The target was an amino acid transporter from Hyphomicrobiales.

Target sequence: MPSPAPPDLPAPVLRTLAMLADASTGVQDSWWLIGGAAAGLHGFQSAIPDVDVVMSARDARQVLSKLDIPPVDDGGTALFRSEVFGRWVEPPLPVEFMGGFQIRTQEVWRPVEPTTRQSFLVDGRIVHAPSRPELIEICRRFGRPKDLARAEALVRLE

Starting minibinder sequence: MIKIYRVTDDDGDIYIFIIKGDRYRALAKEGPDFYLLVSKDKYQDVLKKFFEEQYKKGDAILIA

Folding the sequences together gives this model.
């Protein structure tokens, strides 16, 4: 049963999430918001300059094709890579689709595949994020100072 | 002696690192006037490793 999204999320965030939900209609696998938007759904609001989405590589290809966005090689970083990547800039905030998302841990690339899913209601549509405890764990795995700050802020939510 | 660096990561995110001896504090920029402090003891090794990697790449600029 979906929870209502916090009503004080900024309007550009809410509109972007609604557009994302519409764009993701018909996908076959679970997908999740992560990053700042996911933290916002759980009640911690920082500035949310973009929206990050993790999905299967096949669903990312499907969504990007529907949106007429050619997938690109994101080049990866020392820490992150995606099998399929695309950036959608039509919404008020850019949406980054990360299909088959991986993180490098101890010199090994590992999938970032949440095992929980909490659903939120946004303008009559449903978006998903990991549970708050799992989002905390994901942030700590990412390990950048902004991720650690986000993890600690999420811990403080009771 | 306190050294202050402006640090960027590979995604272009901005941090202010405040370093005194072996002690690291990072302000993670989350908006134009919004920063979050990361300074807990349990994060010191992670902060040091992150800073050293960005410093090695030339992505840490001494500002004070």
């Amino acid at each position: 049963m979906p929870s209502p999204a916090p009503p004080d999320l900024p309007a550009p965030v809410l509109r972007t999430l609604a557009m994302l939900a519409d764009a993701s209609t018909g996908v076959q696998d679970s997908w999740w918001l992560i990053g700042g938007a996911a933290a916002g759904l759980h009640g911690f609001q920082s500035a949310i300059p973009d929206v990050d989405v993790v999905m299967s590589a096949r669903d990312a290809r499907q969504v990007l094709s529907k949106l007429d966005i050619p997938p690109v090689d994101d080049g990866g970083t020392a820490l992150f890579r995606s099998e399929v990547f695309g950036r959608w800039v039509e919404p008020p905030l850019p949406v980054e689709f990360m299909g088959g998302f991986q993180i490098r841990t101890q010199e090994v690339w590992r999938p970032v595949e949440p095992t929980t899913r909490q659903s939120f209601l946004v303008d009559g549509r449903i978006v998903h994020a990991p549970s708050r405890p799992e989002l905390i764990e994901i942030c700590r795995r990412f390990g950048r100072p902004k991720d650690l700050a986000r993890a600690e802020a999420l811990v403080r939510l009771e | 002696m306190i050294k202050i660096y402006r640090v960027t990561d590979d995604d272009g995110d901005i941090y202010i690192f405040i370093i005194k001896g072996d002690r690291y504090r990072a302000l993670a920029k989350e908006g134009p006037d919004f920063y979050l402090l990361v300074s807990k003891d349990k994060y010191q090794d992670v902060l040091k490793k992150f800073f050293e990697e960005q410093y090695k790449k030339g992505d840490a600029i001494l500002i004070a």

All structures and binding effects described here were computed and would need to be confirmed by experiment.

Within the binder, the D33N change increased predicted affinity for the target, and this mutant became the baseline for further changes. Neither aspartate nor asparagine held a lasting target contact from this loop. Elsewhere, binder Asp10 gained a hydrogen bond to the backbone of target Ala78, while binder Glu30 lost its contacts with target Ser46 and Ala47. Any benefit of removing the charge was presumably indirect.

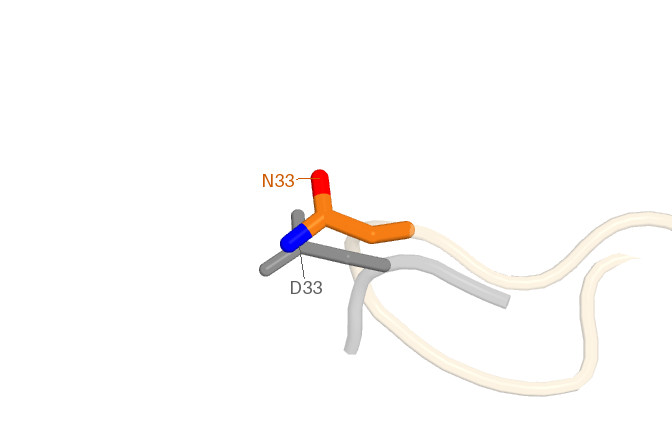
D33N, with the old side chain gray and the new one orange; target residues, blue in close-ups, were too distant to draw. Here and below, any dashes link polar atoms that lie close in one sampled model; a bond that most other predictions lack is treated as absent in the text.

With K40A, predicted binding weakened. Lys40, in a binder loop, had lain against target Glu152 and formed a salt bridge with it. Alanine, short and uncharged, did neither, which probably explained the decline, although the binder's Asp10 hydrogen bond also disappeared.

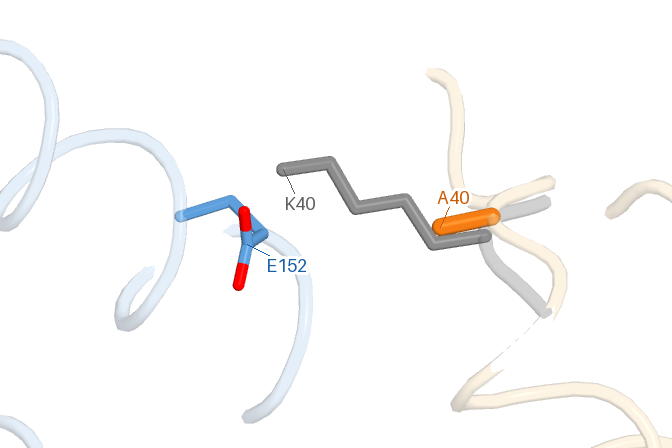
K40A beside target Glu152.

The L36I mutant's modelled affinity, compared with that of the baseline, was higher, and the change was kept. On the binder's fourth strand, leucine had touched target Ala149, whereas isoleucine reached target Phe44 as well. Branching nearer the backbone may have suited this nonpolar patch, enough to outweigh a lost salt bridge between binder Lys42 and target Glu152.

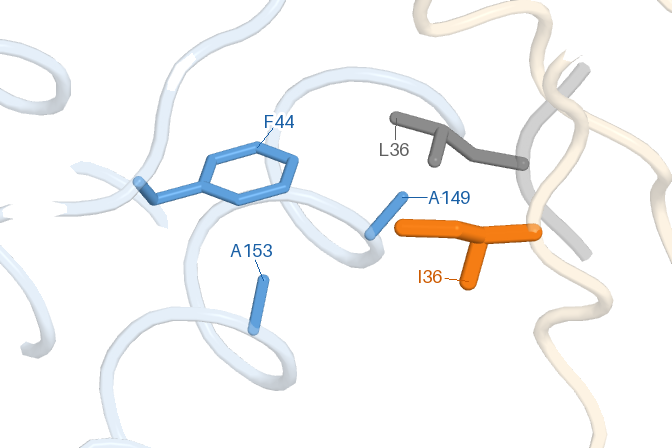
L36I with target Phe44, Ala149 and Ala153.

In a binder loop, the D11N change sharply decreased predicted affinity. Aspartate had formed a salt bridge with target Arg144, but asparagine only grazed that residue and target Thr77. Since the two side chains are similar in size, the charge was probably what mattered. The binder also lost its Asp10 hydrogen bond and the contact of its Phe50 with target Arg144.

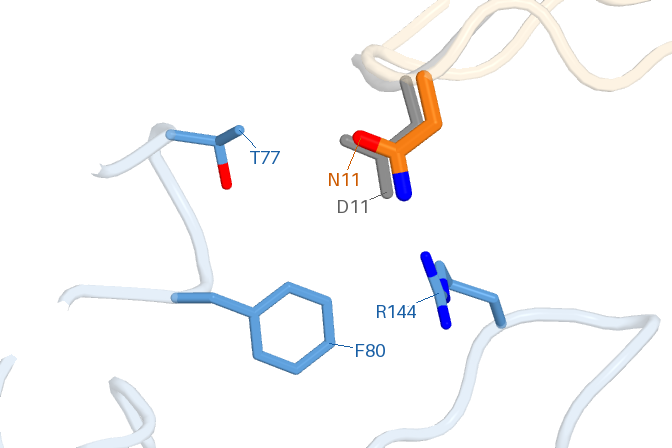
D11N with target Thr77, Phe80 and Arg144.

With F17M+Y43W, computed binding weakened greatly. On the binder's second strand, methionine gave up the contact that Phe17 had made with target Pro145. In the binder's helix, tryptophan still lay against target Arg140 and Leu148 but lacked tyrosine's hydrogen bonds to target Arg140 and Glu152. Either loss could have been responsible.

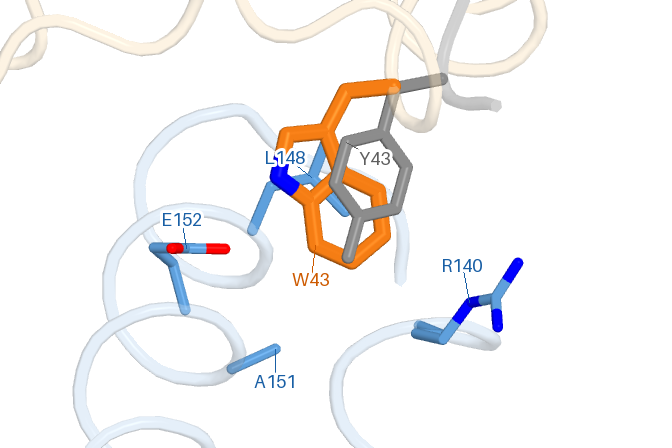
Y43W with target Arg140, Leu148, Ala151 and Glu152.

The D10E mutant's predicted affinity was about the same as the baseline's, and aspartate stayed. The longer glutamate preserved this binder loop's hydrogen bond to the backbone of target Ala78 and added one to target Thr77. The cost of ordering a more flexible side chain may have cancelled the gain.

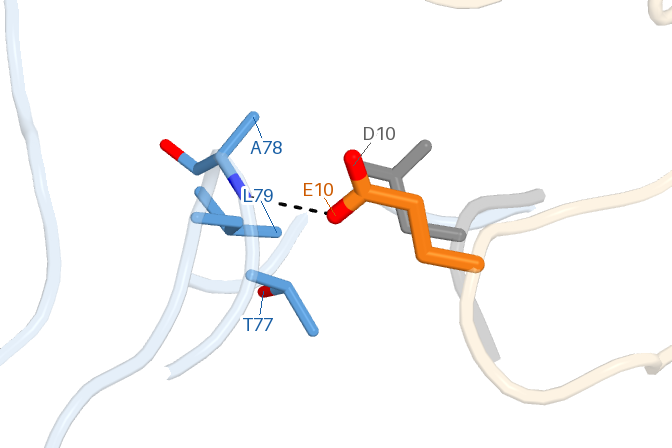
D10E with target Thr77, Ala78 and Leu79.

Within the binder's loops, the D11R+K40E changes greatly decreased expected affinity. Each replaced a salt bridge with a pairing of like charges, setting binder Arg11 near target Arg144 and binder Glu40 near target Glu152. New bridges did form, from Arg11 to target Asp50 and Glu96 and from Glu40 to target Arg156, but apparently did not compensate. The share owed to each reversal was unresolved.

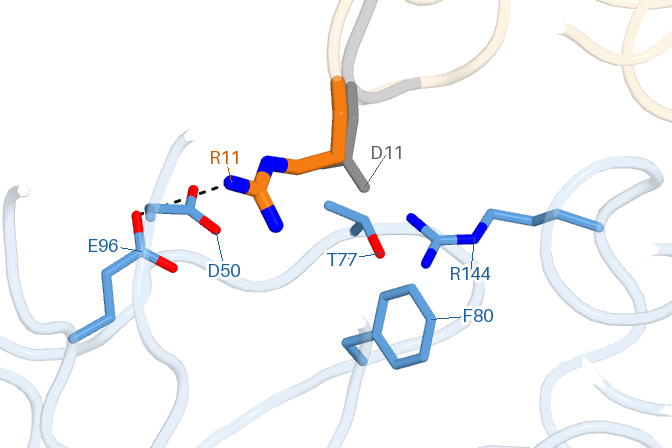
D11R with target Asp50, Thr77, Phe80, Glu96 and Arg144.

With K40N, modelled binding weakened markedly. The neutral amide merely brushed target Glu152, and the return of binder Lys42's salt bridge to that residue brought no rescue. Binder Glu30 also lost touch with target Phe44. Together with the alanine mutant, this suggested that position 40 needed lysine's reach and positive charge, and that polarity alone was insufficient.

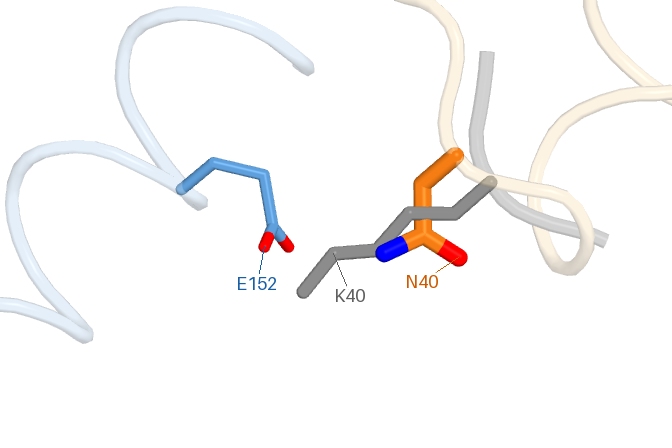
K40N beside target Glu152.

Compared with that of the baseline, the Y15F mutant's predicted affinity was far lower. The ring, on the binder's second strand, rested on target Pro145 and Lys146 with or without its hydroxyl. Nearby, binder Asp9 and Asp11 gained salt bridges to target Lys146, while binder Asp10 lost its hydrogen bond. This hinted at a rearranged loop, but the contacts did not explain so large a drop.

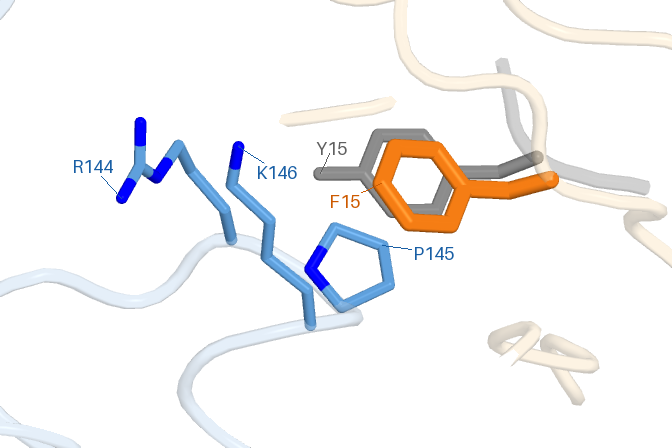
Y15F with target Arg144, Pro145 and Lys146.

The binder's A28W+Y43V changes steeply decreased its computed affinity. Valine at 43 retained contact with target Leu148 but could not supply the hydrogen bonds to target Arg140 and Glu152. On the third strand, the bulky Trp28 touched target Lys146 but lost alanine's contact with target Pro145. Tyr43 was again implicated, though again with a second change present.

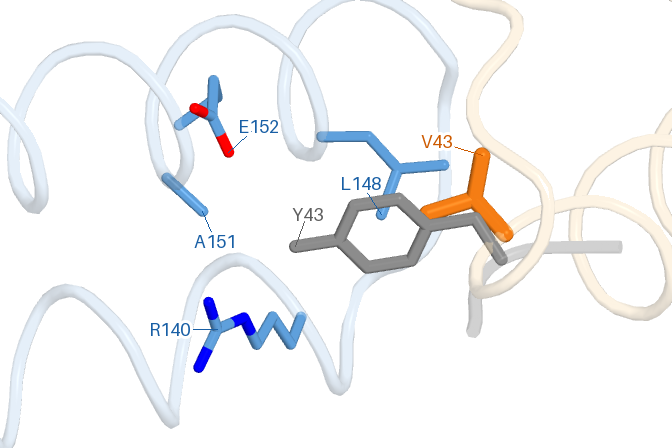
Y43V with target Arg140, Leu148, Ala151 and Glu152.

With F50I, predicted binding weakened substantially. From the binder's helix, phenylalanine had spanned target Arg144 and Pro145, whereas isoleucine reached only the proline. Binder Leu47 also parted from target Leu148, and the Asp10 hydrogen bond was lost. A broad, flat ring probably covered this surface better than a smaller branched chain.

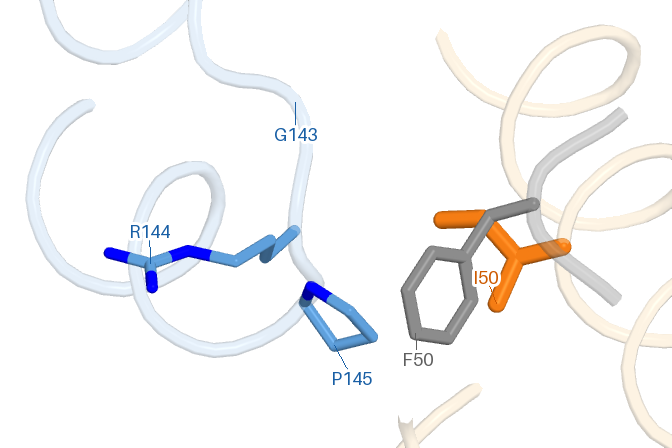
F50I with target Gly143, Arg144 and Pro145.

The E30F mutant's modelled affinity was higher than the baseline's, and the change was carried forward. On the binder's third strand, glutamate had touched target Phe44 and made a backbone-to-backbone hydrogen bond with target Ala47. Phenylalanine kept both and extended over target Ser46, Lys146, Ala149 and Arg150, while binder Phe34 gained contact with target Ser46. Lysine and arginine have long hydrocarbon stems, so a ring can fit well even among positive charges. The wider packing seemingly outweighed losses elsewhere, including the binder's Asp10 hydrogen bond.

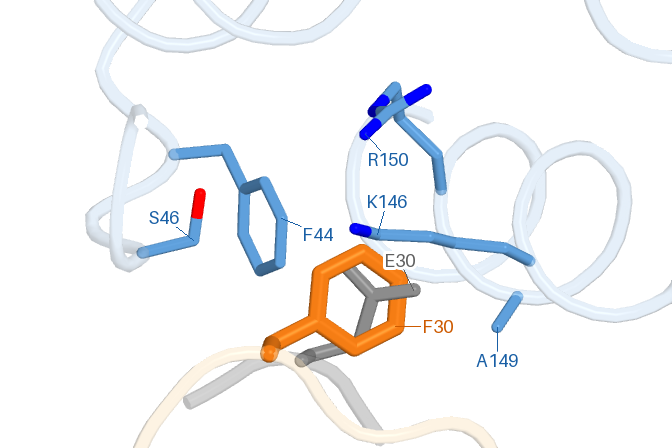
E30F with target Phe44, Ser46, Lys146, Ala149 and Arg150.

On the binder's first strand, the D9E change did not appreciably alter predicted affinity and was not kept. Aspartate had only skimmed target Arg144, and glutamate carried the same charge without finding a steady partner, so little appeared to be at stake.

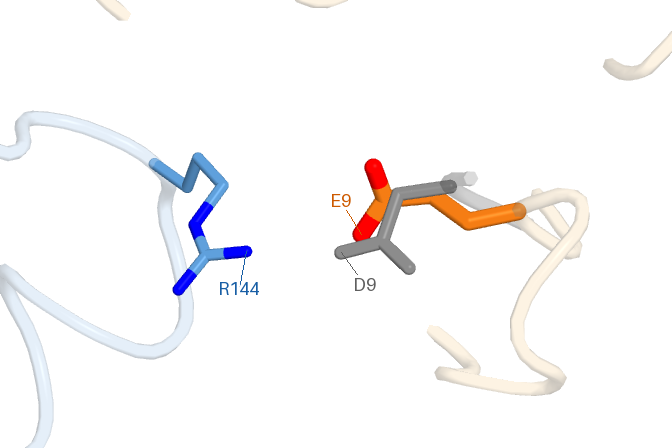
D9E near target Arg144.

With V46N+D59K, computed binding improved, and both changes entered the baseline. In the binder's helix, valine had scarcely reached target Gly143 and Leu148; asparagine hydrogen-bonded to the glycine's backbone and settled against the leucine. Binder Lys40 also regained packing against target Glu152, and binder Tyr43 its hydrogen bond to target Arg140. Loop position 59 had no lasting target contact before or after, but its charge reversal could have acted at a distance, so neither change could be credited alone.

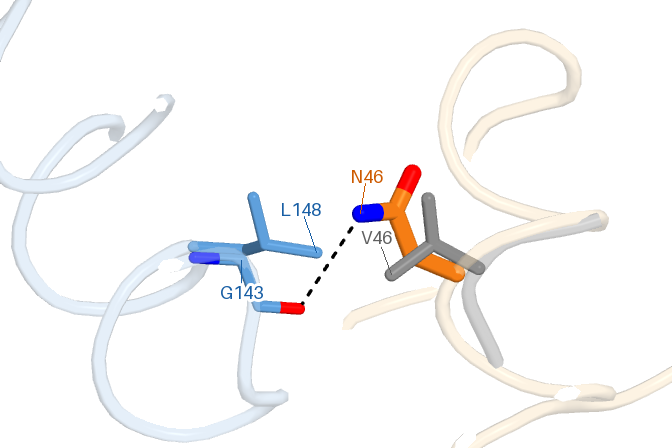
V46N with target Gly143 and Leu148.

The F34V mutant's expected affinity was about level with that of the baseline, which stayed in place. On the binder's fourth strand, valine maintained the contact with target Phe44 and gave up the one with target Ser46. The full ring thus appeared dispensable.

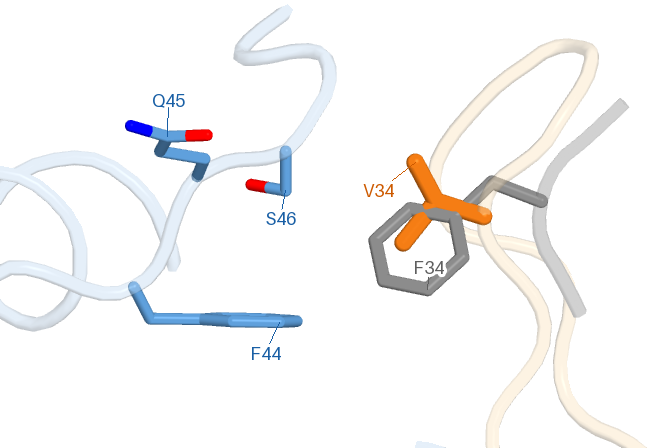
F34V with target Phe44, Gln45 and Ser46.

Within the binder's helix, the N46D+L47I changes left predicted affinity essentially unaltered and were not adopted. Aspartate still lay against target Leu148 but lost the hydrogen bond to target Gly143, while isoleucine touched target Pro145 as leucine had. Binder Ala26 also gained contact with that proline. Either the hydrogen bond contributed little or the other adjustments offset its loss.

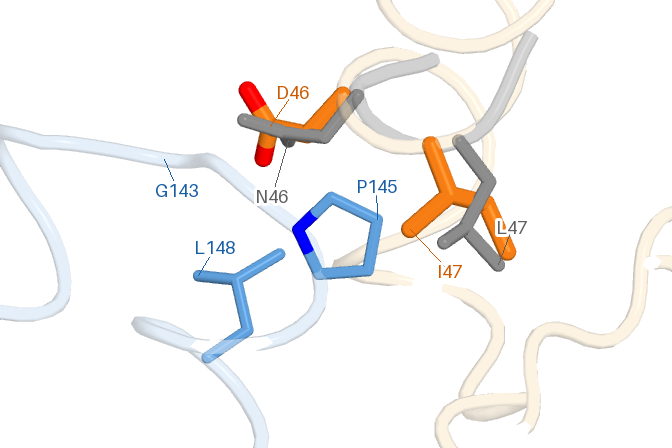
N46D+L47I with target Gly143, Pro145 and Leu148.

With F34T, modelled binding held steady, and phenylalanine was retained. Like valine, threonine touched target Phe44 but not Ser46, suggesting that this binder position tolerated a small polar residue too. Binder Asn46 lost its hydrogen bond to target Gly143, again without evident cost.

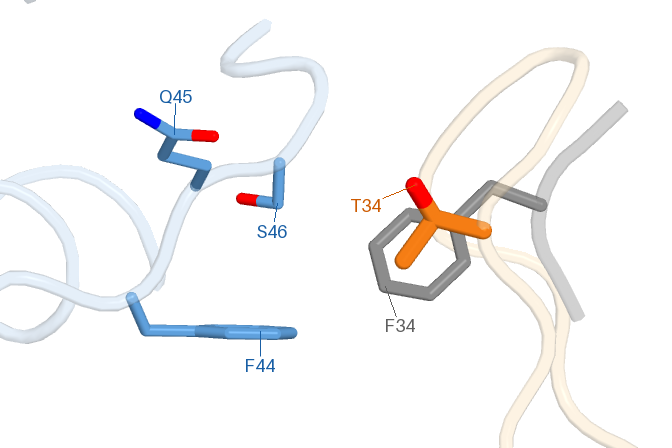
F34T with target Phe44, Gln45 and Ser46.

The best design carried E30F+D33N+L36I+V46N+D59K. It was predicted to bind far better than the starting minibinder, and its interface was modelled with confidence.

Final sequence: MIKIYRVTDDDGDIYIFIIKGDRYRALAKFGPNFYILVSKDKYQDNLKKFFEEQYKKGKAILIA

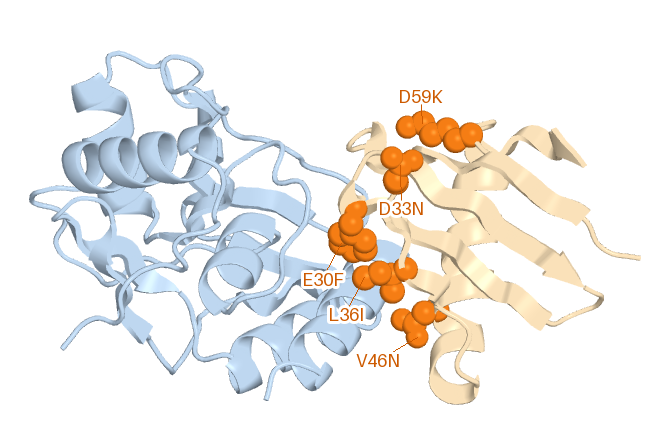
The final complex, with the target pale blue, the binder pale orange and side chains that differ from the start as orange spheres.

Overall, the predictions favored a binder that covered the target from Arg140 to Glu152, along with its Phe44 loop, using nonpolar packing flanked by matched charges. On the binder, this meant an acid at 11 facing target Arg144, a lysine at 40 facing target Glu152, and isoleucine at 36 against target Phe44 and Ala149. Aromatic rings were favored at 30, between the target's loop and helix, and at 15 and 50 around target Pro145, with tyrosine preferred at 15. Support for binder Phe17, a small residue at 28, a hydrogen-bonding Tyr43 and a polar residue at 46 came only from paired changes. Position 34 accepted smaller side chains, positions 9 and 10 accepted a longer acid, and asparagine was preferred to aspartate at 33. The predictions argued against neutralizing or reversing the charges at 11 and 40, removing the hydroxyl at 15, or trading the ring at 50 for a branched chain.